Side-chain swaps in a minibinder against cofilin

The target is non-muscle cofilin, an actin-binding protein: MKVRKSSTPEEVKKRKKAVLFCLGEGKKNIILEDGKYILVCDVGQTVDEPYATFVKMLPDKDCRYALYDATYETKESKKEDLVFIFWAPECAPLKSKMIYASSKDAIKKKLTGIKHELQANCYEEVKDRCTLAEKLGGSAVISLEGKPL

The starting design is a helical minibinder of 70 residues: GEDEEERAKLRRMFRMFIDAMELFRKTGDKSVLKNFQRKLQEVIKDIRNSEIKEELQEMYEFLKEYIKNQ

Predicted complex (target, then binder):
Amino acid sequence: MKVRKSSTPEEVKKRKKAVLFCLGEGKKNIILEDGKYILVCDVGQTVDEPYATFVKMLPDKDCRYALYDATYETKESKKEDLVFIFWAPECAPLKSKMIYASSKDAIKKKLTGIKHELQANCYEEVKDRCTLAEKLGGSAVISLEGKPL
Amino acid sequence: GEDEEERAKLRRMFRMFIDAMELFRKTGDKSVLKNFQRKLQEVIKDIRNSEIKEELQEMYEFLKEYIKNQ
Repeated sequence: MKVRKSSTPEEVKKRKKAVLFCLGEGKKNIILEDGKYILVCDVGQTVDEPYATFVKMLPDKDCRYALYDATYETKESKKEDLVFIFWAPECAPLKSKMIYASSKDAIKKKLTGIKHELQANCYEEVKDRCTLAEKLGGSAVISLEGKPL
Repeated sequence: GEDEEERAKLRRMFRMFIDAMELFRKTGDKSVLKNFQRKLQEVIKDIRNSEIKEELQEMYEFLKEYIKNQ
């Protein structure tokens, strides 16, 4: 599955803005979570606030990994960076948190183009657009997803 | 209360677990994990809430098995 940009009209329609990964059956492998994604083509159409929409997909009682394709600006340029998110909320079972924590580096090695990593243990640590901006470039970031900070 | 303080300690120990795992993966040095395991065992001795103690012991056993398989 592609998370990054595509070159044909059909590939552009399938390009993902955000995806979630979860543990598969038997807790042996990490799989792409079915039905949990945002399409690039939906941003500005049916999805007005893609980061807020992404945060709402995170379950309050279970862990996830996620990839979010952030579009942002600095004074110098417009940038697009792939962000890896490790979601390990307080209310998730401890065993699940430990399995995800110990598997994180293995899944990151299978994913190309990750530029930034964000770990969050509660919605307060991830929902604020300023938190994402800090990871992307700190005070140099002046807009996120086309909207000023 | 005491349960809130011990829950906070559980949260801190999990953050340390993450840090130890990350450092081990970067360096290959098992002593990072074993040092954390010793600290975890000392923390468990002082926990009075039985549910929190059980969760920390689960972390200890997970870590023991993880180290064995490395």

The site centers on a helical stretch of cofilin, where L94, M98, I99 and A101 form a nonpolar patch beside S102. The binder covers it with F14, F17 and M21 from helix 1 and M59, F62 and Y66 from helix 3. Charged target residues, including E90, D105 and K109, lie around the rim. Throughout, residues numbered above 70 are cofilin's and all others are the binder's.

Nothing here is measured in a lab: both structures and outcomes are computed predictions. Each step makes its swaps in the parent, the best design so far, and only an improvement replaces that parent.

1. F14→E/F17→L replaces two aromatic rings on helix 1, where F14 rests against cofilin's K97 and M98, and F17 against M98 and A101. The likely effect is that binding gets neither stronger nor weaker, so the parent stays. The binder shifts on the target: E14 meets L94 and forms a salt bridge with K97, L17 keeps M98, and M21 reaches A101. Meanwhile R11 loses its salt bridge to E90, and F62 leaves I99. The new contacts may roughly repay the lost ones.

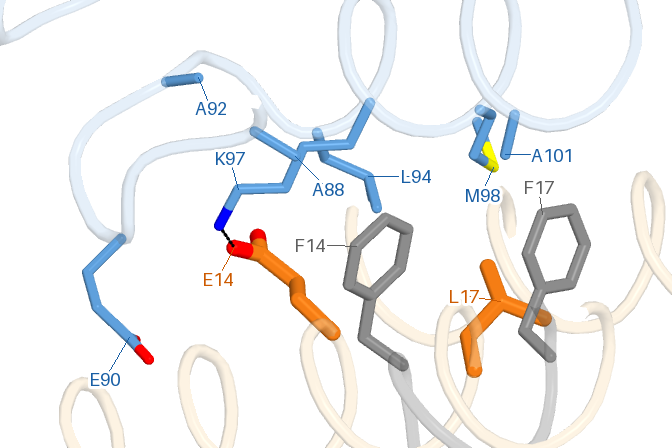
F14→E/F17→L is shown with old side chains in gray, new ones in orange, and target residues, including L94, K97, M98 and A101, in blue. The close-ups each come from a single predicted structure, whose polar contacts are dashed; the description keeps to bonds found in a majority of the models.

2. R11→Q/R15→V removes two helix 1 arginines, which form salt bridges with cofilin's E90 and E125 respectively. The binder with these swaps is predicted to underperform the parent. Q11 only grazes K97 and N121, V15 finds no lasting partner, and F14 slips off M98. Losing the arginines' polar contacts is a plausible cause, though the step cannot say which matters more.

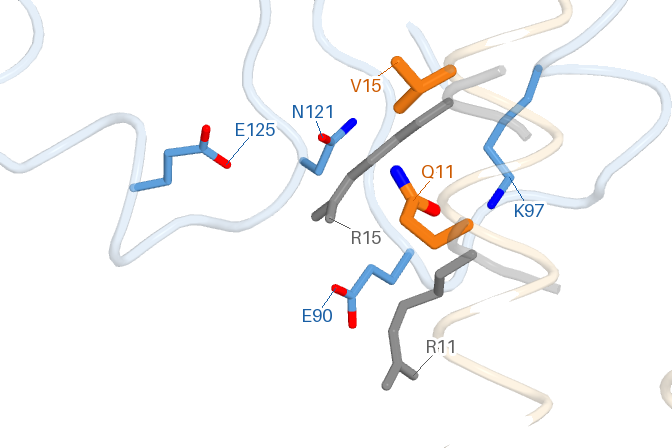
R11→Q/R15→V is shown with target residues E90, K97, N121 and E125.

3. F14→Y/Y66→S alters both contact helices. F14 lies against the target's K97 and M98, and Y66, on helix 3, against S102. After these swaps, the binder is expected to show a large loss in affinity relative to the parent. It can no longer be placed reliably on cofilin, so there are no new contacts to read. The added hydroxyl at 14 may fit poorly, the ring at 66 may be missed, or both.

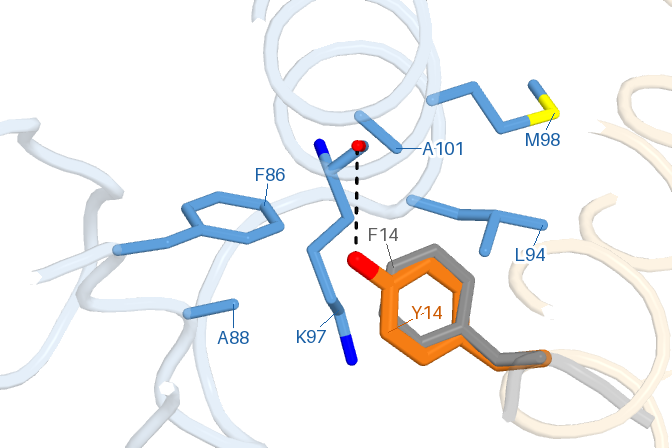
F14→Y is shown among target residues F86, A88, L94, K97, M98 and A101.

4. F62→L/Y66→H shrinks two aromatic residues on helix 3, of which F62 covers cofilin's M98 and I99, and Y66 covers S102. The predicted consequence is weakened binding. L62 reaches only M98, H66 makes no consistent contact, and F14 trades M98 for A88. A new salt bridge from R25 to D105 and a contact from E58 to L94 apparently fail to make up for thinner coverage of the central patch.

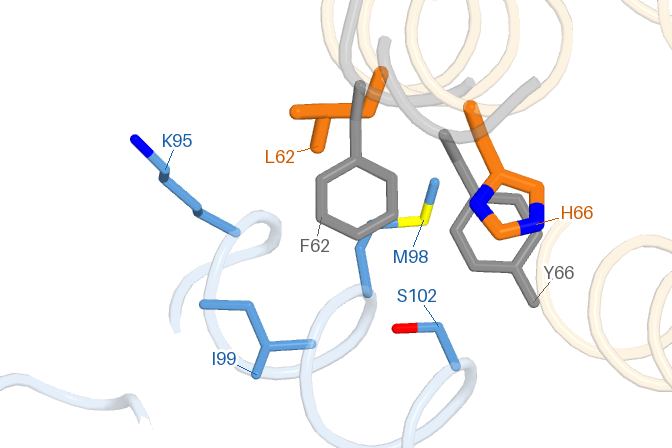
F62→L/Y66→H is shown with target residues K95, M98, I99 and S102.

5. E55→L puts a nonpolar side chain on helix 3, where the glutamate just brushes the target's L94. The likely effect is no real change in binding strength, and the swap is set aside. L55 does settle against L94, a sensible pairing of two leucines. A contact at the edge of the patch may bury too little surface to matter.

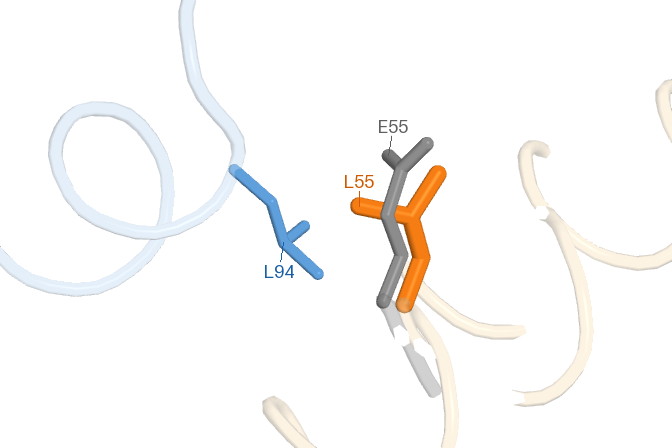
E55→L is shown beside target residue L94.

6. R11→Y/E55→F introduces two rings, one replacing the arginine paired with cofilin's E90 and the other the glutamate near L94. This binder is predicted to underperform the parent by a wide margin. Its position on the target is too uncertain for contacts to explain the loss. Since leucine is tolerated at 55, removing that charge is unlikely to be the problem, but a bulky ring at either position could be.

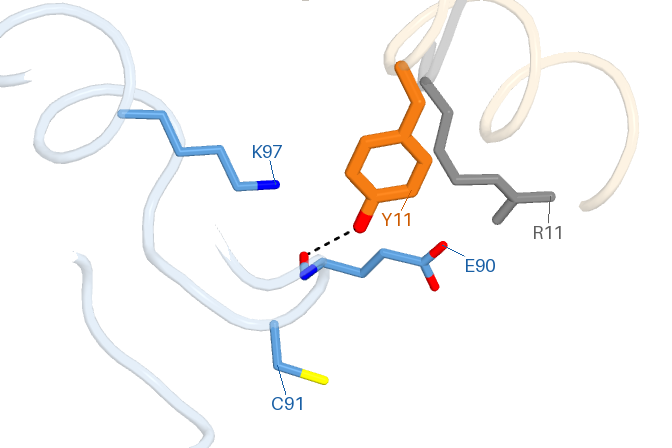
R11→Y is shown with target residues E90, C91 and K97.

7. R25→H changes a helix 1 arginine that leans on the target's D105 while holding its positive charge near K109. After the swap, the binder is expected to show a large gain in affinity, and it becomes the parent. H25 keeps D105 and adds S102, although F14 loses M98. Histidine is shorter and mostly neutral, so it probably fits closer to the target helix while easing repulsion from the lysine.

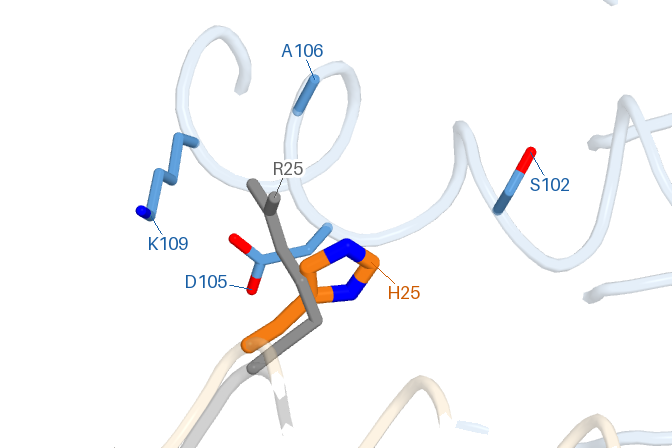
R25→H is shown with target residues S102, D105, A106 and K109.

8. I18→Y/H25→E acts on helix 1, where I18 touches cofilin's strand residue F86, and H25 touches S102 and D105. The computed consequence is preserved binding, so the parent stays. Y18 spreads across F86, A101 and Q119, while E25 loses S102 and brings a negative charge next to D105. Contacts around L94 also rearrange. A gain at 18 may offset a cost at 25, or both swaps may matter little.

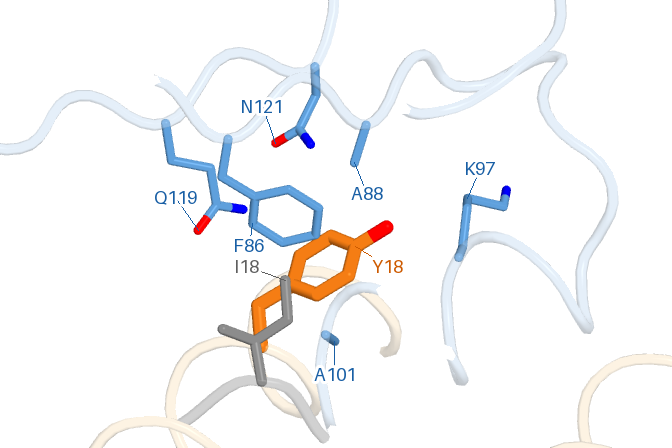
I18→Y is shown with target residues including F86, A101 and Q119.

9. E2→Q neutralizes a residue at the start of helix 1 that has no regular contact with cofilin. Binding likely gets neither stronger nor weaker, and E2 is retained. The glutamine also stays clear of the target, which probably explains the indifference.

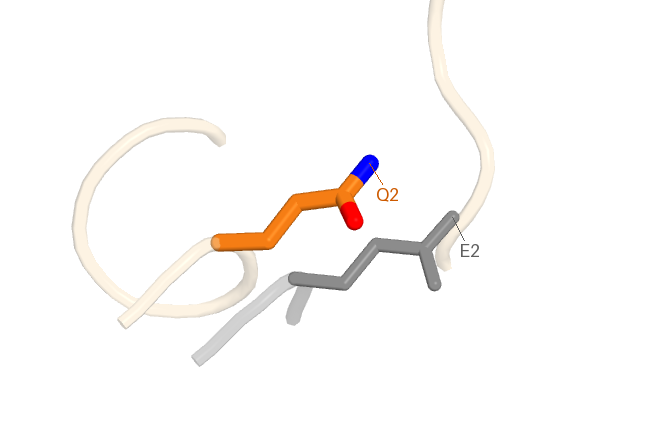
E2→Q is shown, with no target residue close enough to draw.

10. E22→Y/F62→G adds a ring to helix 1 and takes one from helix 3. In the current parent, E22 forms a salt bridge with the target's K104 and sits near E117, while F62 spans M98, I99 and S102. The binder with these swaps is predicted to fall far short of the parent. Y22 merely skims D105, and G62 hardly reaches M98. Glycine probably leaves a gap and may loosen the helix, but the lost salt bridge could share the blame.

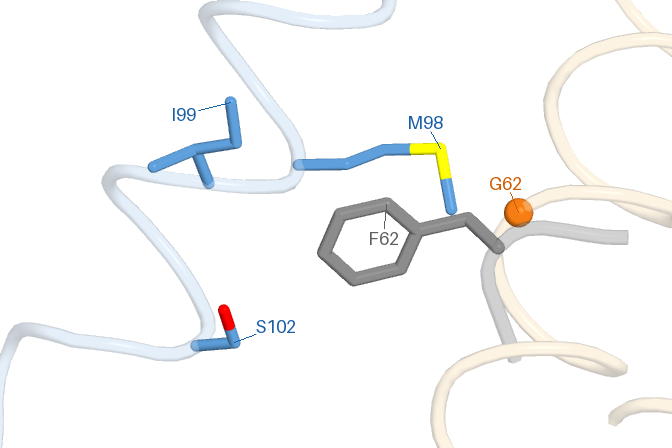
F62→G is shown with target residues M98, I99 and S102.

11. R11→Y/R15→F makes two helix 1 arginines aromatic. R11 pairs with cofilin's E90, and R15, in this parent, hydrogen-bonds to Q119 and N121. After these swaps, the binder shows a large loss in modelled affinity. Y11 still lies against E90 and F15 against N121, but the salt bridge and hydrogen bonds are gone. Rings seem to be poor partners for this polar rim, even when they reach it.

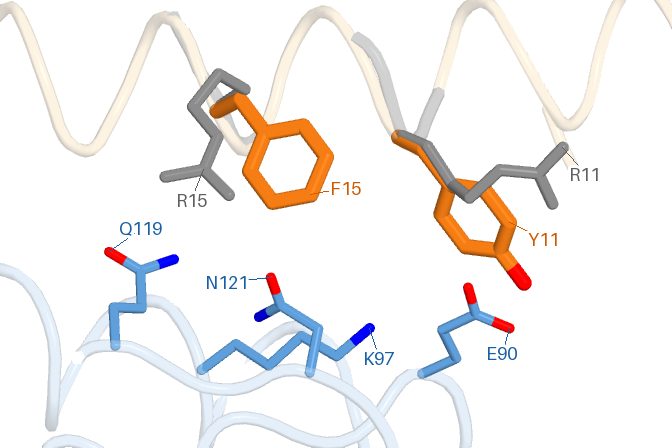
R11→Y/R15→F is shown with target residues E90, K97, Q119 and N121.

12. E22→D/D46→Q shortens the acid paired with the target's K104 and neutralizes a helix 2 residue outside the interface. The predicted consequence is strengthened binding, and both swaps enter the parent. D22 keeps the salt bridge and remains near E117, Q46 stays out of contact, and F14 regains M98. The shorter side chain may fit beside K104 with less loss of flexibility, though an indirect contribution from Q46 cannot be excluded.

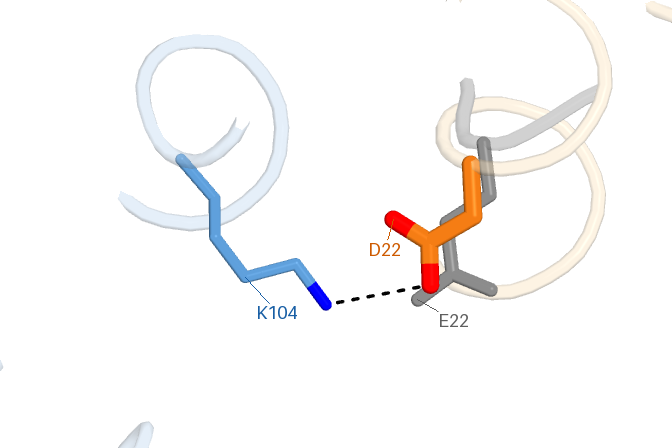
E22→D is shown beside target residue K104.

13. Y60→H changes a helix 3 residue that has no stable partner on cofilin. The likely effect is that binding stays about the same, so Y60 remains. H60 does not engage the target either. Although this helix carries part of the interface, position 60 presumably points elsewhere.

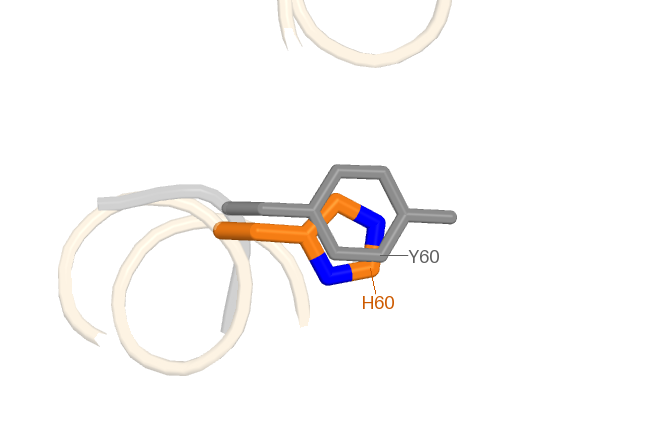
Y60→H is shown, with no target residue near enough to appear.

14. I18→V/E55→Q trims the helix 1 residue that now rests on cofilin's F86 and Q119, and removes a helix 3 charge at the fringe of L94. The binder with these swaps is predicted to outbind the parent and takes its place. V18 keeps both partners, Q55 still only brushes L94, and F14 loses M98 again. These contacts do not explain the gain, and neither swap can be credited alone.

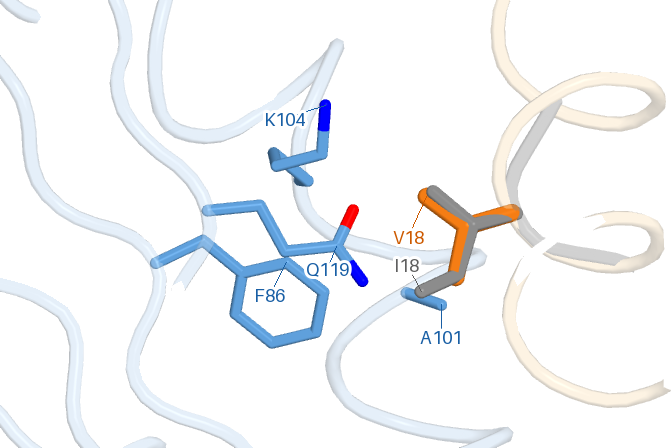
I18→V is shown with target residues F86, A101, K104 and Q119.

15. M21→S/M59→L replaces two methionines: M21 on helix 1 meets the target's S102, and M59 on helix 3 spans L94 and M98. After these swaps, a large loss in affinity is expected. S21 scarcely reaches A101 and S102, and L59 holds only M98. Nearby, F14 picks up F86, but V18 loses Q119 and H25 loses S102. Long, flexible methionines probably fill space that the shorter replacements cannot, though the share of each is unknown.

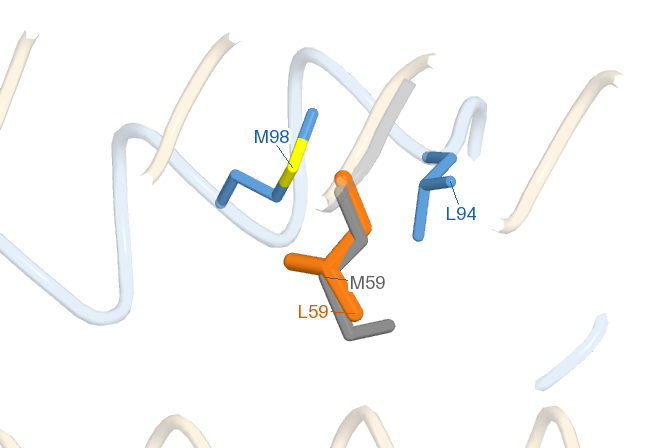
M59→L is shown with target residues L94 and M98.

16. E4→A/Q57→I makes two positions less polar, one on helix 1 and one on helix 3, neither in sustained contact with cofilin. The modelled consequence is preserved binding, and neither swap is kept. A4 and I57 also remain off the interface, where added nonpolar surface presumably has nothing to grip.

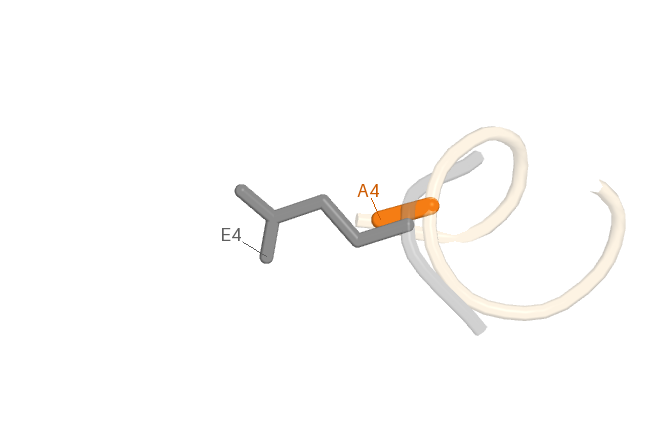
E4→A is shown, with no target residue within drawing distance.

17. R11→L/E58→R removes the arginine paired with the target's E90 and reverses a helix 3 charge that lightly touches L94, K95 and M98. This binder is predicted to match the parent, which stays. L11 lies against N121, R58 grazes L94 and M98, and F14 gains F86. The salt bridge to E90 therefore looks replaceable, at least alongside R58. The earlier losses involving position 11 may owe more to the accompanying swaps or to the particular replacement.

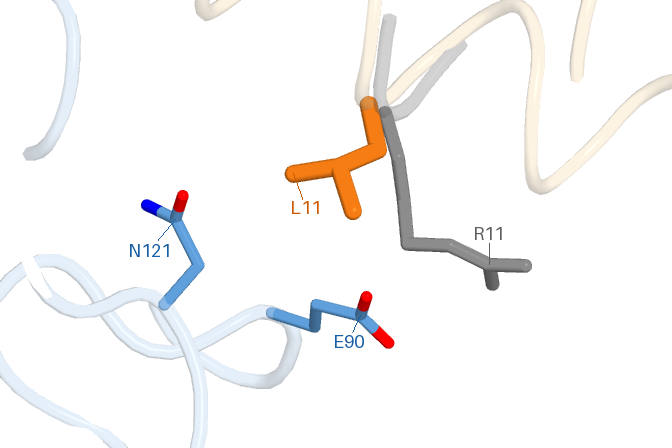
R11→L is shown with target residues E90 and N121.

18. D22→S removes the helix 1 charge that pairs with cofilin's K104 and lies near E117. The likely effect is binding that is neither stronger nor weaker, so D22 is retained. S22 hydrogen-bonds to K104 and D105, while Q55 settles onto L94 and H25 loses S102. Hydrogen bonds and relief from the like charge of E117 may together balance the lost salt bridge.

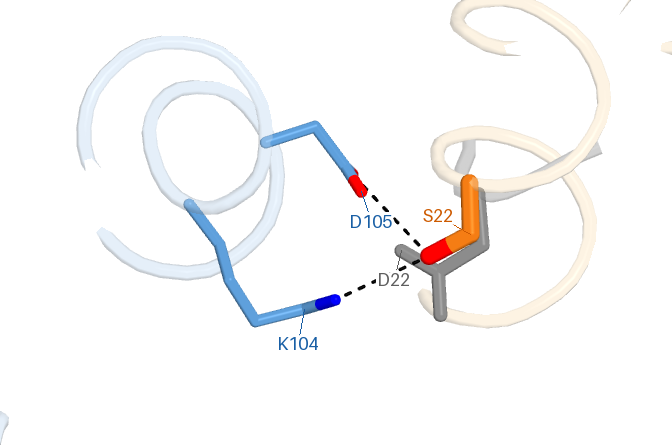
D22→S is shown with target residues K104 and D105.

The best design overall is the parent made in step 14. It carries I18→V/E22→D/R25→H/D46→Q/E55→Q, has a confidently modelled interface, and is predicted to bind far more strongly than the start.

Its sequence is: GEDEEERAKLRRMFRMFVDAMDLFHKTGDKSVLKNFQRKLQEVIKQIRNSEIKEQLQEMYEFLKEYIKNQ

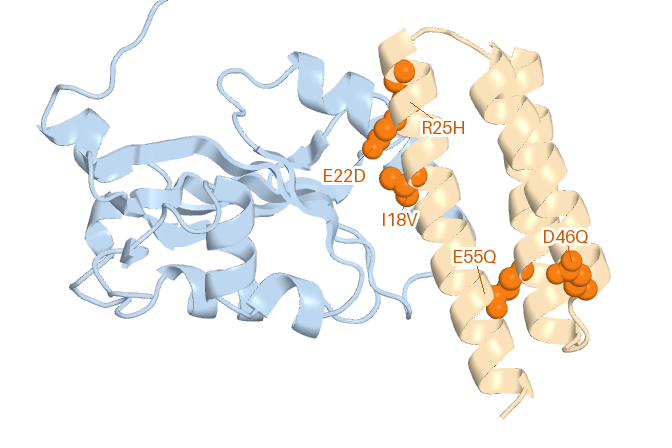
The final complex is shown with cofilin in pale blue, the binder in pale orange, and side chains that differ from the start as orange spheres.

The predictions favor a binder that covers cofilin's helical patch from L94 to S102 with large, mostly nonpolar side chains: methionines at 21 and 59, and aromatic rings at 62 and 66. Every step that shrinks one of these lowers predicted binding, although each includes a second swap. F14 and F17 add to the cover but allow some exchange, since glutamate and leucine together are tolerated there.

Around that center, the predictions favor compact residues. The clearest case is histidine in place of arginine at 25, against the target's S102 and D105. Position 22 suits a short polar partner for K104, either aspartate or serine, and valine suffices at 18 against F86 and Q119. Toward E90, Q119 and N121, arginine remains the best-supported choice at 15, while 11 accepts arginine or, alongside R58, leucine. The changes to avoid are aromatic rings at 11 and 15, a long positive side chain near K109, and anything that strips cover from the central patch.